# Binding a minibinder to a nuclear transport factor 2 family protein

Prolines offer a binder compact nonpolar rings but no backbone hydrogen-bond donor, while charged side chains need partners to repay any water they lose. This site, on a nuclear transport factor 2 family protein from a Gemmatimonadota bacterium, poses both problems to a helical minibinder of 86 residues.

Target sequence: MPNPTTQMTALCRSTALLALLAGNASAQQAAVPTPEVVVQRFVDAANARDANAMALLVAPDAVFERFPGGQIIAQGRDSIRARYARSLPPMPPGWRITVQPRIVEGNLVIDQEHFTGGPPERTQATWMYLVQGGLIRRAWVLDGKAP

Starting binder: SNKEKTEELAEQVKEIVDRFENEDLSEEEEIELARKGFNARLELYELIKNPETSEEDREEAKKLYQEVKESQKKHMPDVEEEFTSN

The predicted pose of the binder on its target:
């Protein structure tokens, strides 16, 4: 079990207070979210119907496509924003995405997305995301029925 | 009643299909009409699943569901693909 009393020694020195402030600034400036955090924020923004927030989570040159067929779904941040700005508002008020399971392999995040609160034609999709530098650079919807 | 609900949904589906087929819709209008279409499909699906729905109303609800779905697929295939494609 970690020792909770280690914090007491830092408070005895003025230099420790300055180091804490510098540490906080450095951590905030240096913190790049993990790939799974970026993807979770992307899903959360979709559930909020917030295409602008979704766009901020993708690279300017991001590509969304079908796998393995290779059909381009959207290419570029502005195209991705426009696609979700058009497709999300029509979803019924109770429509939402949950994710289970999530597989993380380095910069790849593979999510099985479950859709509830919508018509029955589609209840799930599997997406793979490539996240680099805190942004989604590529995404693939896995289409096992593609020729 | 399920009969009254089915008749109400029939009028909603007629309006949705007629507007998609016959009007020059702005993007805002397309989005709102698609929203109405998905809401109607949810209500129709609940009628289809409900064991208390009469066979006559169930069959009408199935027809109405397919009619609005095909109209949405024809006129907003990108939105339909996001929601329903495999």
């Amino acid at each position: 079990m970690p020792n909770p009393t280690t914090q007491m020694t830092a408070l005895c020195r003025s230099t420790a207070l300055l180091a804490l402030l510098a540490g906080n600034a450095s951590a905030q400036q240096a913190a790049v979210p993990t790939p799974e955090v970026v993807v979770q924020r992307f899903v959360d923004a979709a559930n909020a119907r917030d295409a602008n927030a979704m766009a901020l989570l993708v690279a300017p040159d991001a590509v969304f496509e079908r796998f393995p067929g290779g059909q381009i779904i959207a290419q570029g941040r502005d195209s991705i924003r426009a696609r979700y700005a058009r497709s999300l508002p029509p979803m019924p008020p109770g429509w939402r995405i949950t994710v289970q399971p999530r597989i993380v392999e380095g910069n790849l995040v593979i999510d099985q997305e479950h859709f509830t609160g919508g018509p029955p034609e589609r209840t799930q999709a599997t997406w793979m995301y490539l996240v680099q530098g805190g942004l989604i650079r590529r995404a693939w919807v896995l289409d096992g029925k593609a020729p | 009643s399920n009969k009254e609900k089915t008749e109400e949904l029939a009028e909603q589906v007629k309006e949705i299909v007629d507007r998609f087929e016959n009007e020059d819709l702005s993007e805002e209008e397309e989005i709102e009409l698609a929203r109405k279409g998905f809401n109607a499909r949810l209500e129709l699906y609940e009628l289809i699943k409900n064991p208390e729905t009469s066979e006559e109303d169930r069959e009408e609800a199935k027809k109405l569901y397919q009619e609005v779905k095909e109209s949405q697929k024809k006129h907003m295939p990108d939105v339909e693909e996001e929601f329903t494609s495999n």

All structures and shifts in binding described here come from computation, not experiment. Each mutant is built on and compared with the reference, the best design so far.

1. Glu81Lys with Thr84Phe is predicted to leave binding about the same. Lys81 replaces a salt bridge to target Arg66 with a like-charge encounter, while Phe84 lies against target Met91 and Pro119 instead of Glu121. Added nonpolar contact may offset the poorer electrostatics. The starting design remains the reference.

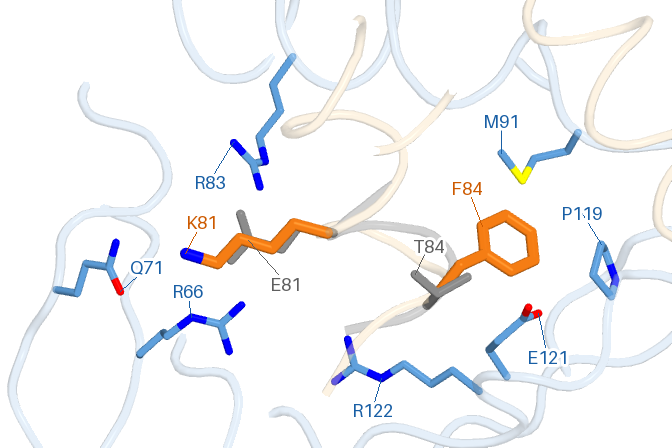
Glu81Lys and Thr84Phe near target Arg66, Met91 and Pro119, with old side chains gray, new ones orange and target residues blue. Each close-up shows one of several predicted models, with close polar atoms joined by dashes; the discussion ignores those that don't recur across predictions.

2. Ile31Val with Glu82Asn is predicted to weaken binding. The smaller valine no longer reaches target Arg86, which also loses its salt bridge to binder Glu27. Asn82 hydrogen-bonds to target Ser87 but gives up the ion pair with Arg83. Poorer engagement of these arginines is a plausible cause, and neither mutation is kept.

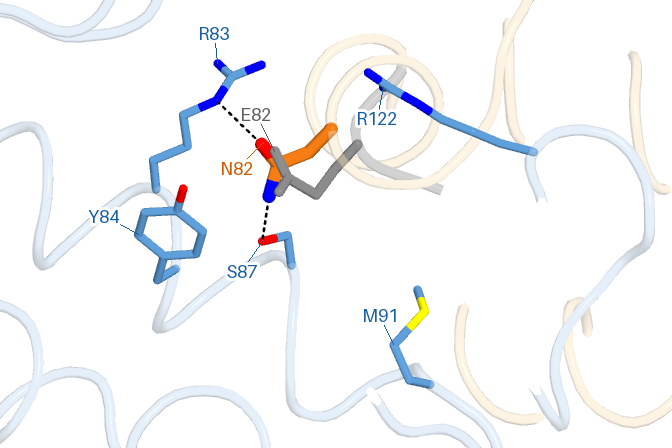
Glu82Asn with target Arg83 and Ser87.

3. The Leu42Phe, Tyr65Phe mutant is expected to be a much weaker binder and is discarded. In the reference, Leu42 fits against target Pro92, Gly117 and Gly118, and Tyr65 hydrogen-bonds to target Glu121. The mutant cannot be placed reliably, so crowding at 42 and the missing hydroxyl at 65 are only possible explanations.

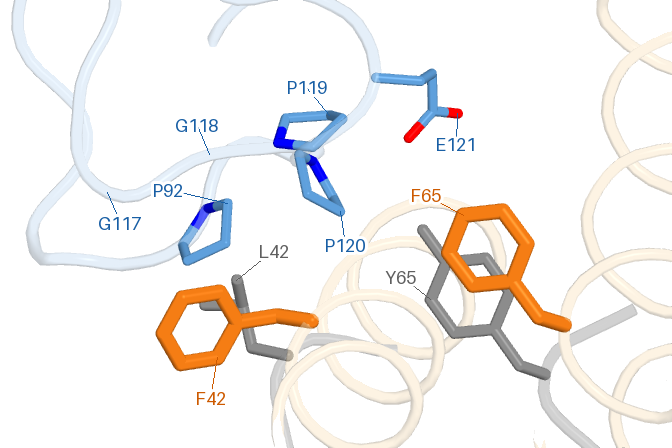
Leu42Phe and Tyr65Phe with target Pro92, Gly118 and Glu121.

4. Arg35Lys with Ser85Gly is predicted to strengthen binding. Lysine rests on target Pro90 as arginine does. Whereas Ser85 only grazes target Arg122, Gly85 makes a backbone hydrogen bond to target Arg66, and binder Glu81 gains a salt bridge to target Arg83. Glycine's flexibility may help the tail settle, although some packing elsewhere is lost. Both mutations enter the reference.

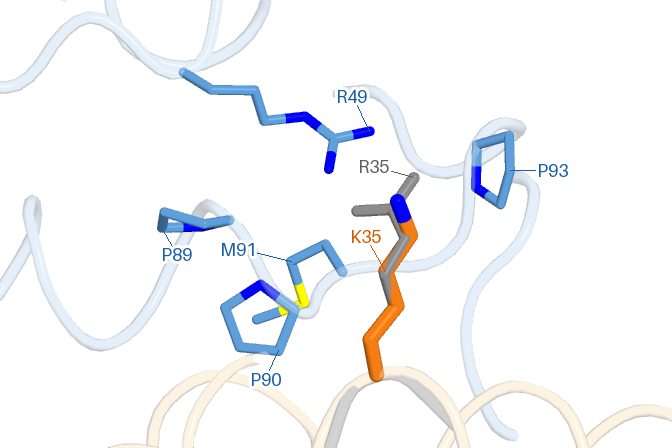
Arg35Lys with target Pro89 and Pro90.

5. Together, Glu27Gln and Leu42Arg are predicted to diminish binding sharply. Position 27 loses its salt bridge to target Arg86, position 42 its fit against target Pro92 and Gly118, and neither finds a lasting partner. Removing a paired charge and putting another on a nonpolar patch could both be costly. The reference stands.

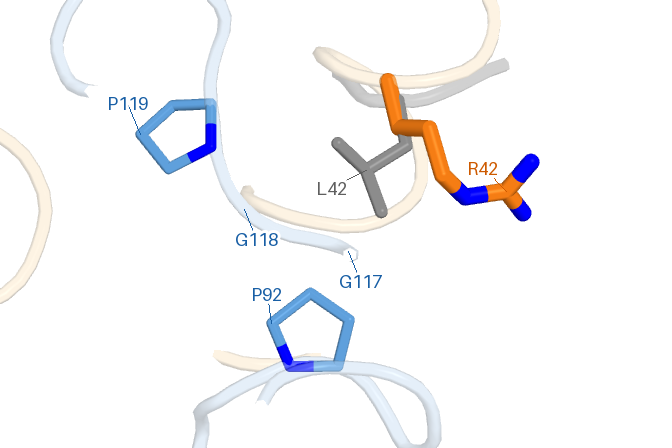
Leu42Arg with target Pro92, Gly117 and Gly118.

6. Asp78Glu with Glu81Asp is expected to give a weaker binder and is dropped. Position 78 still pairs with target Arg86, and 81 with target Arg66 and Arg83. The acids change length but keep their partners, so the contacts leave the loss unexplained.

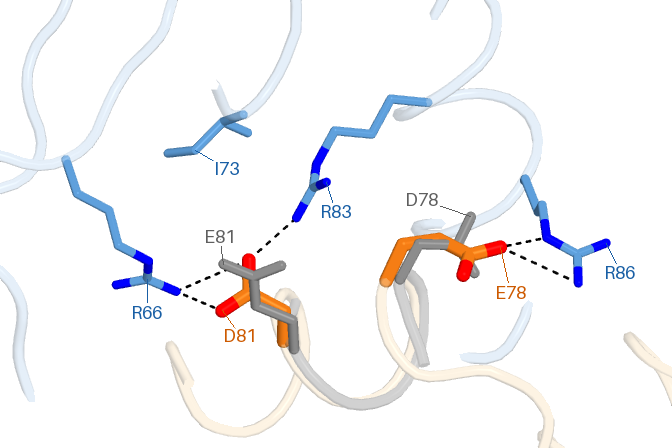
Asp78Glu and Glu81Asp with target Arg66, Arg83 and Arg86.

7. Combining Tyr45Phe and Val79Ile is predicted to weaken binding. The ring at 45 still meets target Pro120 without its hydroxyl, while Ile79 touches target Arg86 but no longer Ser87. The larger branched side chain may fit less well, though the two effects cannot be separated. Neither mutation is retained.

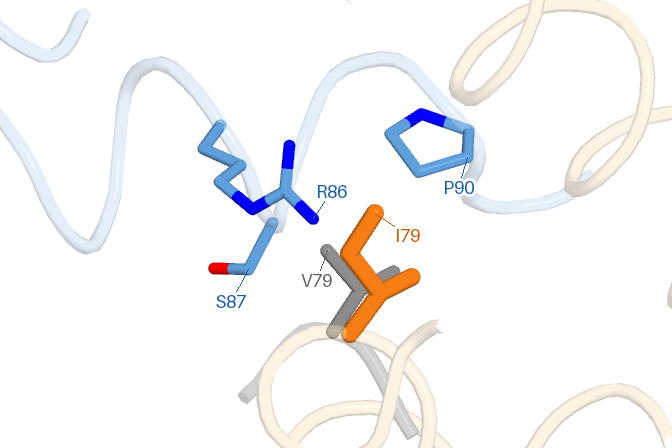
Val79Ile with target Arg86, Ser87 and Pro90.

8. Phe38Leu with Gly85Arg is predicted to boost binding. Leu38 preserves contact with target Pro90, Met91 and Pro92. Arg85 exchanges glycine's bond to target Arg66 for a pocket lined by target Trp95, Ile97, Phe115 and Trp127. There it forms a salt bridge with Glu113, a hydrogen bond to Tyr129 and a backbone hydrogen bond to Trp127. Arginine seems well suited, with a hydrocarbon stem for the walls and a charged tip for the acid. Binder Glu82 also gains contact with target Leu88 and Trp95 while losing its bridge to Arg83. Neither mutation is tested alone, and both pass into the reference.

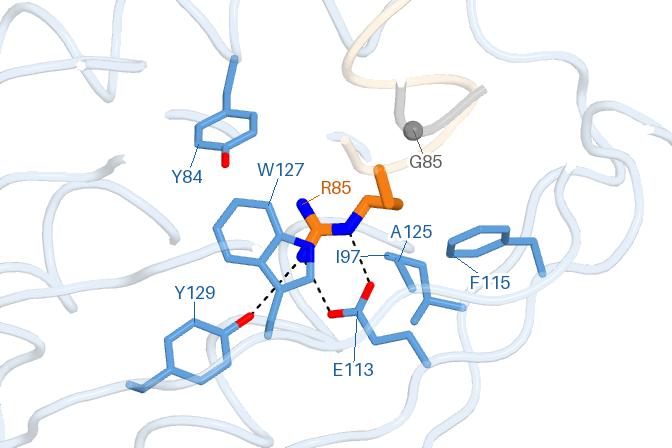
Gly85Arg with target Glu113, Phe115, Trp127 and Tyr129, the old binder overlaid on the new pose.

9. The Ile31Glu, Glu82Pro mutant is expected to be a far weaker binder and is set aside. Glu82 lies against target Tyr84, Ser87, Leu88, Met91 and Trp95, of which proline keeps only Met91. Position 31 trades target Arg86 for Pro89, and the binder shifts. Proline, lacking an amide hydrogen, may distort the last helix.

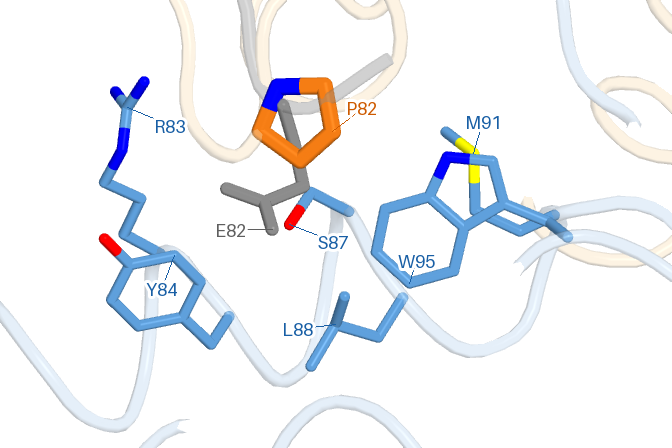
Glu82Pro with target Tyr84, Leu88, Met91 and Trp95.

10. Glu82Leu with Phe83Tyr is predicted to diminish binding. Both positions keep their neighbors, with the ring at 83 still among target Met91, Pro92, Trp95, Gly118 and Pro119. Binder Arg85, however, loses contact with target Trp95. A subtly disturbed fit is possible, but the contacts explain little. The reference is unchanged.

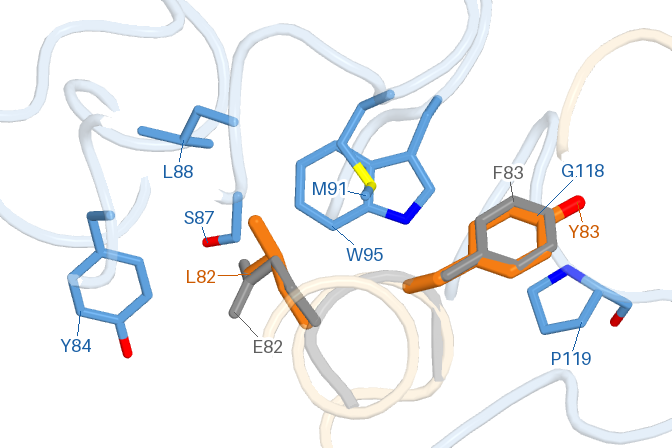
Glu82Leu and Phe83Tyr with target Leu88, Met91, Trp95 and Pro119.

11. Pairing Glu30Ala with Phe83Leu is predicted to weaken binding greatly. The mutations remove an acid paired with target Arg86 and a ring nestled against target Met91 and Trp95. Either loss could matter, but no dependable bound arrangement emerges for comparison. Both are dropped.

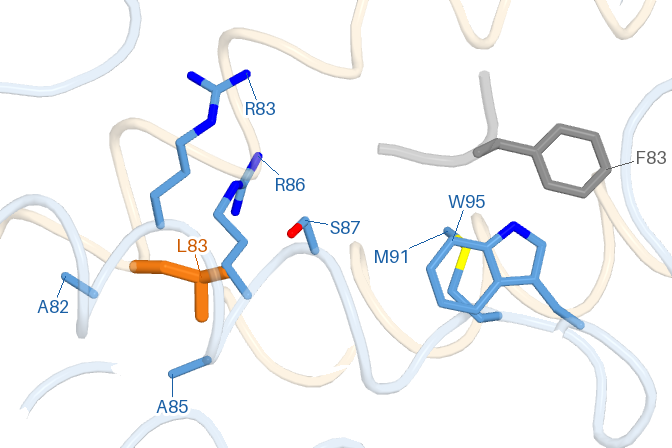
Phe83Leu with target Met91 and Trp95, the mutant overlaid on the earlier design's pose.

12. Glu82Tyr with Thr84Ile is expected to make a much weaker binder. Tyr82 keeps target Tyr84 and Ser87 but loses Leu88, Met91 and Trp95. Ile84 moves to target Glu121, forfeiting a backbone hydrogen bond to Arg122, and binder Glu81 parts from target Arg66. The added bulk may unseat this helix. The reference stays.

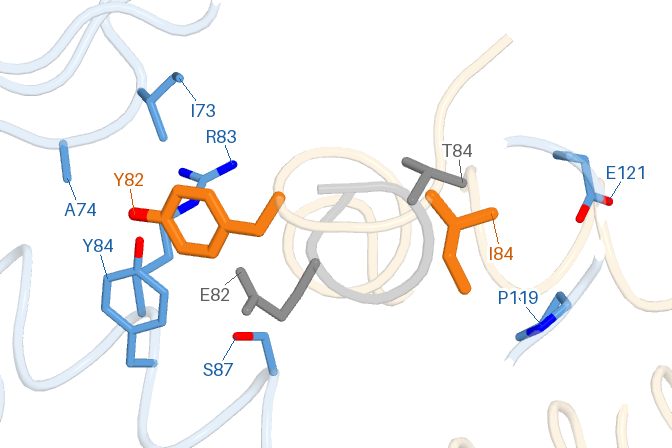
Glu82Tyr and Thr84Ile with target Tyr84, Ser87 and Glu121.

13. Lys35Arg and Arg85Asp together are predicted to diminish binding severely. Arg35 stays on target Pro90 and adds a hydrogen bond to the Pro89 backbone. Asp85 leaves the aromatic pocket and merely brushes target Glu121 and Arg122. A short acid is a poor match for target Glu113, so the vacated pocket is the likelier cause. Neither mutation is kept.

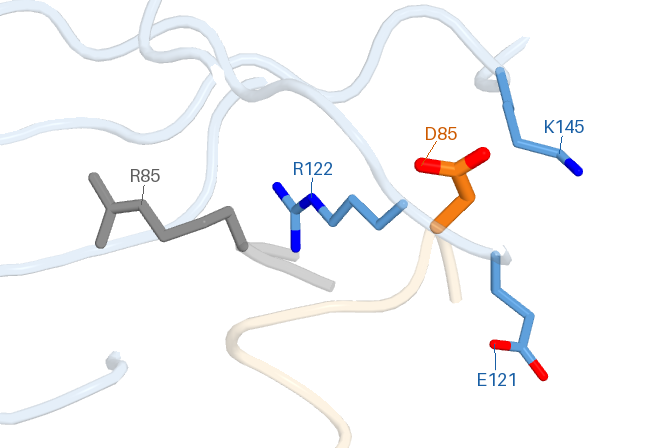
Arg85Asp with target Glu121 and Arg122, the old binder overlaid on the new pose.

14. The His75Trp, Glu81Asp mutant is expected to bind much like the reference, which it does not replace. Either ring at 75 only skims target Arg86, and Asp81 maintains the bridges to target Arg66 and Arg83. This tolerance hints that Asp78Glu is the liability in mutant 6, although the backgrounds differ.

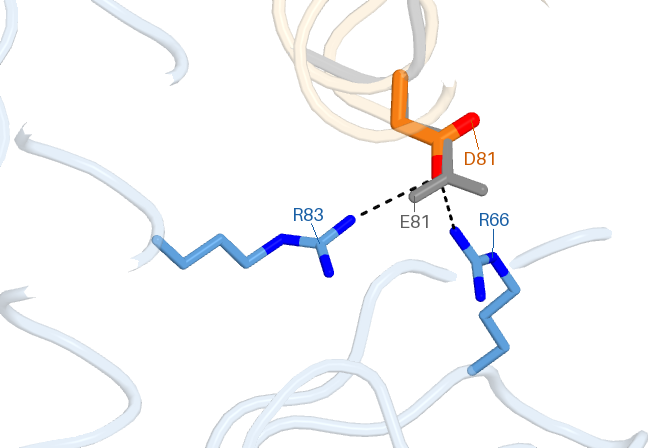
Glu81Asp with target Arg66 and Arg83.

15. Lys69Thr with Thr84Leu is predicted to have little effect on binding and is not adopted. Thr69 loses the salt bridge to target Glu121, suggesting that this pair is dispensable. Leu84, like threonine, touches target Pro119 and Arg122 and keeps the backbone hydrogen bond to the latter.

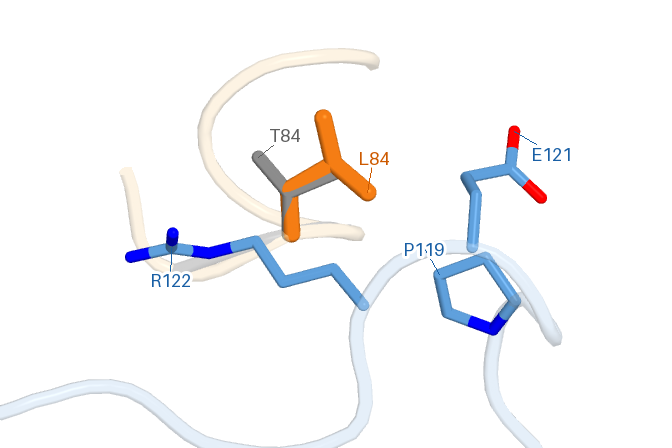
Thr84Leu with target Pro119 and Arg122.

16. Tyr45His with Gln72Ile is predicted to strengthen binding. Histidine sets a smaller ring against the same target Pro120, and neither residue at 72 holds a persistent contact with the target. The contacts do not account for the gain. Both mutations join the reference.

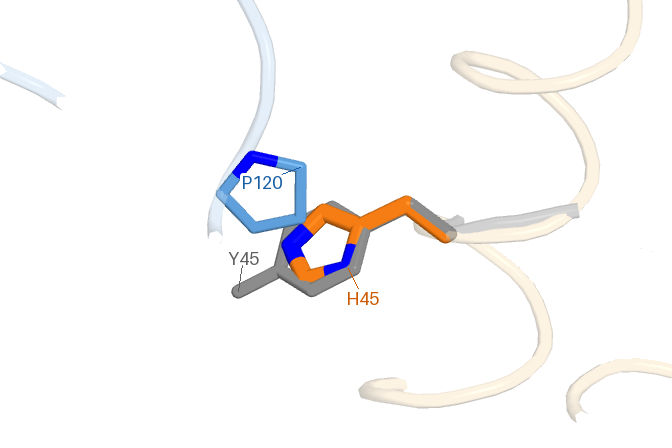
Tyr45His with target Pro120.

The best design overall is mutant 16, which differs from the start by Arg35Lys, Phe38Leu, Tyr45His, Gln72Ile and Ser85Arg and is expected to be a much stronger binder.

Final binder: SNKEKTEELAEQVKEIVDRFENEDLSEEEEIELAKKGLNARLELHELIKNPETSEEDREEAKKLYQEVKESIKKHMPDVEEEFTRN

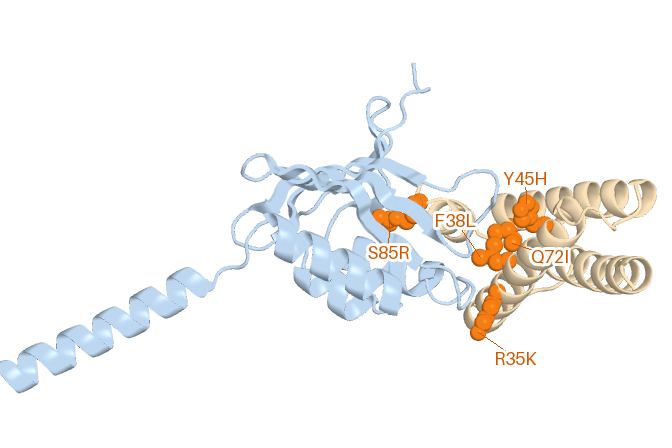
The final complex, with the target pale blue, the binder pale orange and side chains that differ from the start as orange spheres.

The predictions favor a binder whose tail fits closely: arginine at 85 for the aromatic pocket and target Glu113, phenylalanine at 83 and glutamate at 82 against target Met91 and Trp95, and a backbone hydrogen bond from 84 to target Arg122. Acids at binder positions 27, 30, 78 and 81 meet the target's arginines. Binder Ile31, Lys35, Leu38 and Leu42 cover the target's Pro90 to Pro92 stretch with aliphatic surface, while rings at 45 and 65 lie on target Pro120.

Because the mutations come in pairs, the warnings are provisional. The predictions disfavor binders with an acid at 85, proline or tyrosine at 82, phenylalanine or arginine at 42, a replacement for Phe83, or neutral residues in place of the acids facing target Arg86.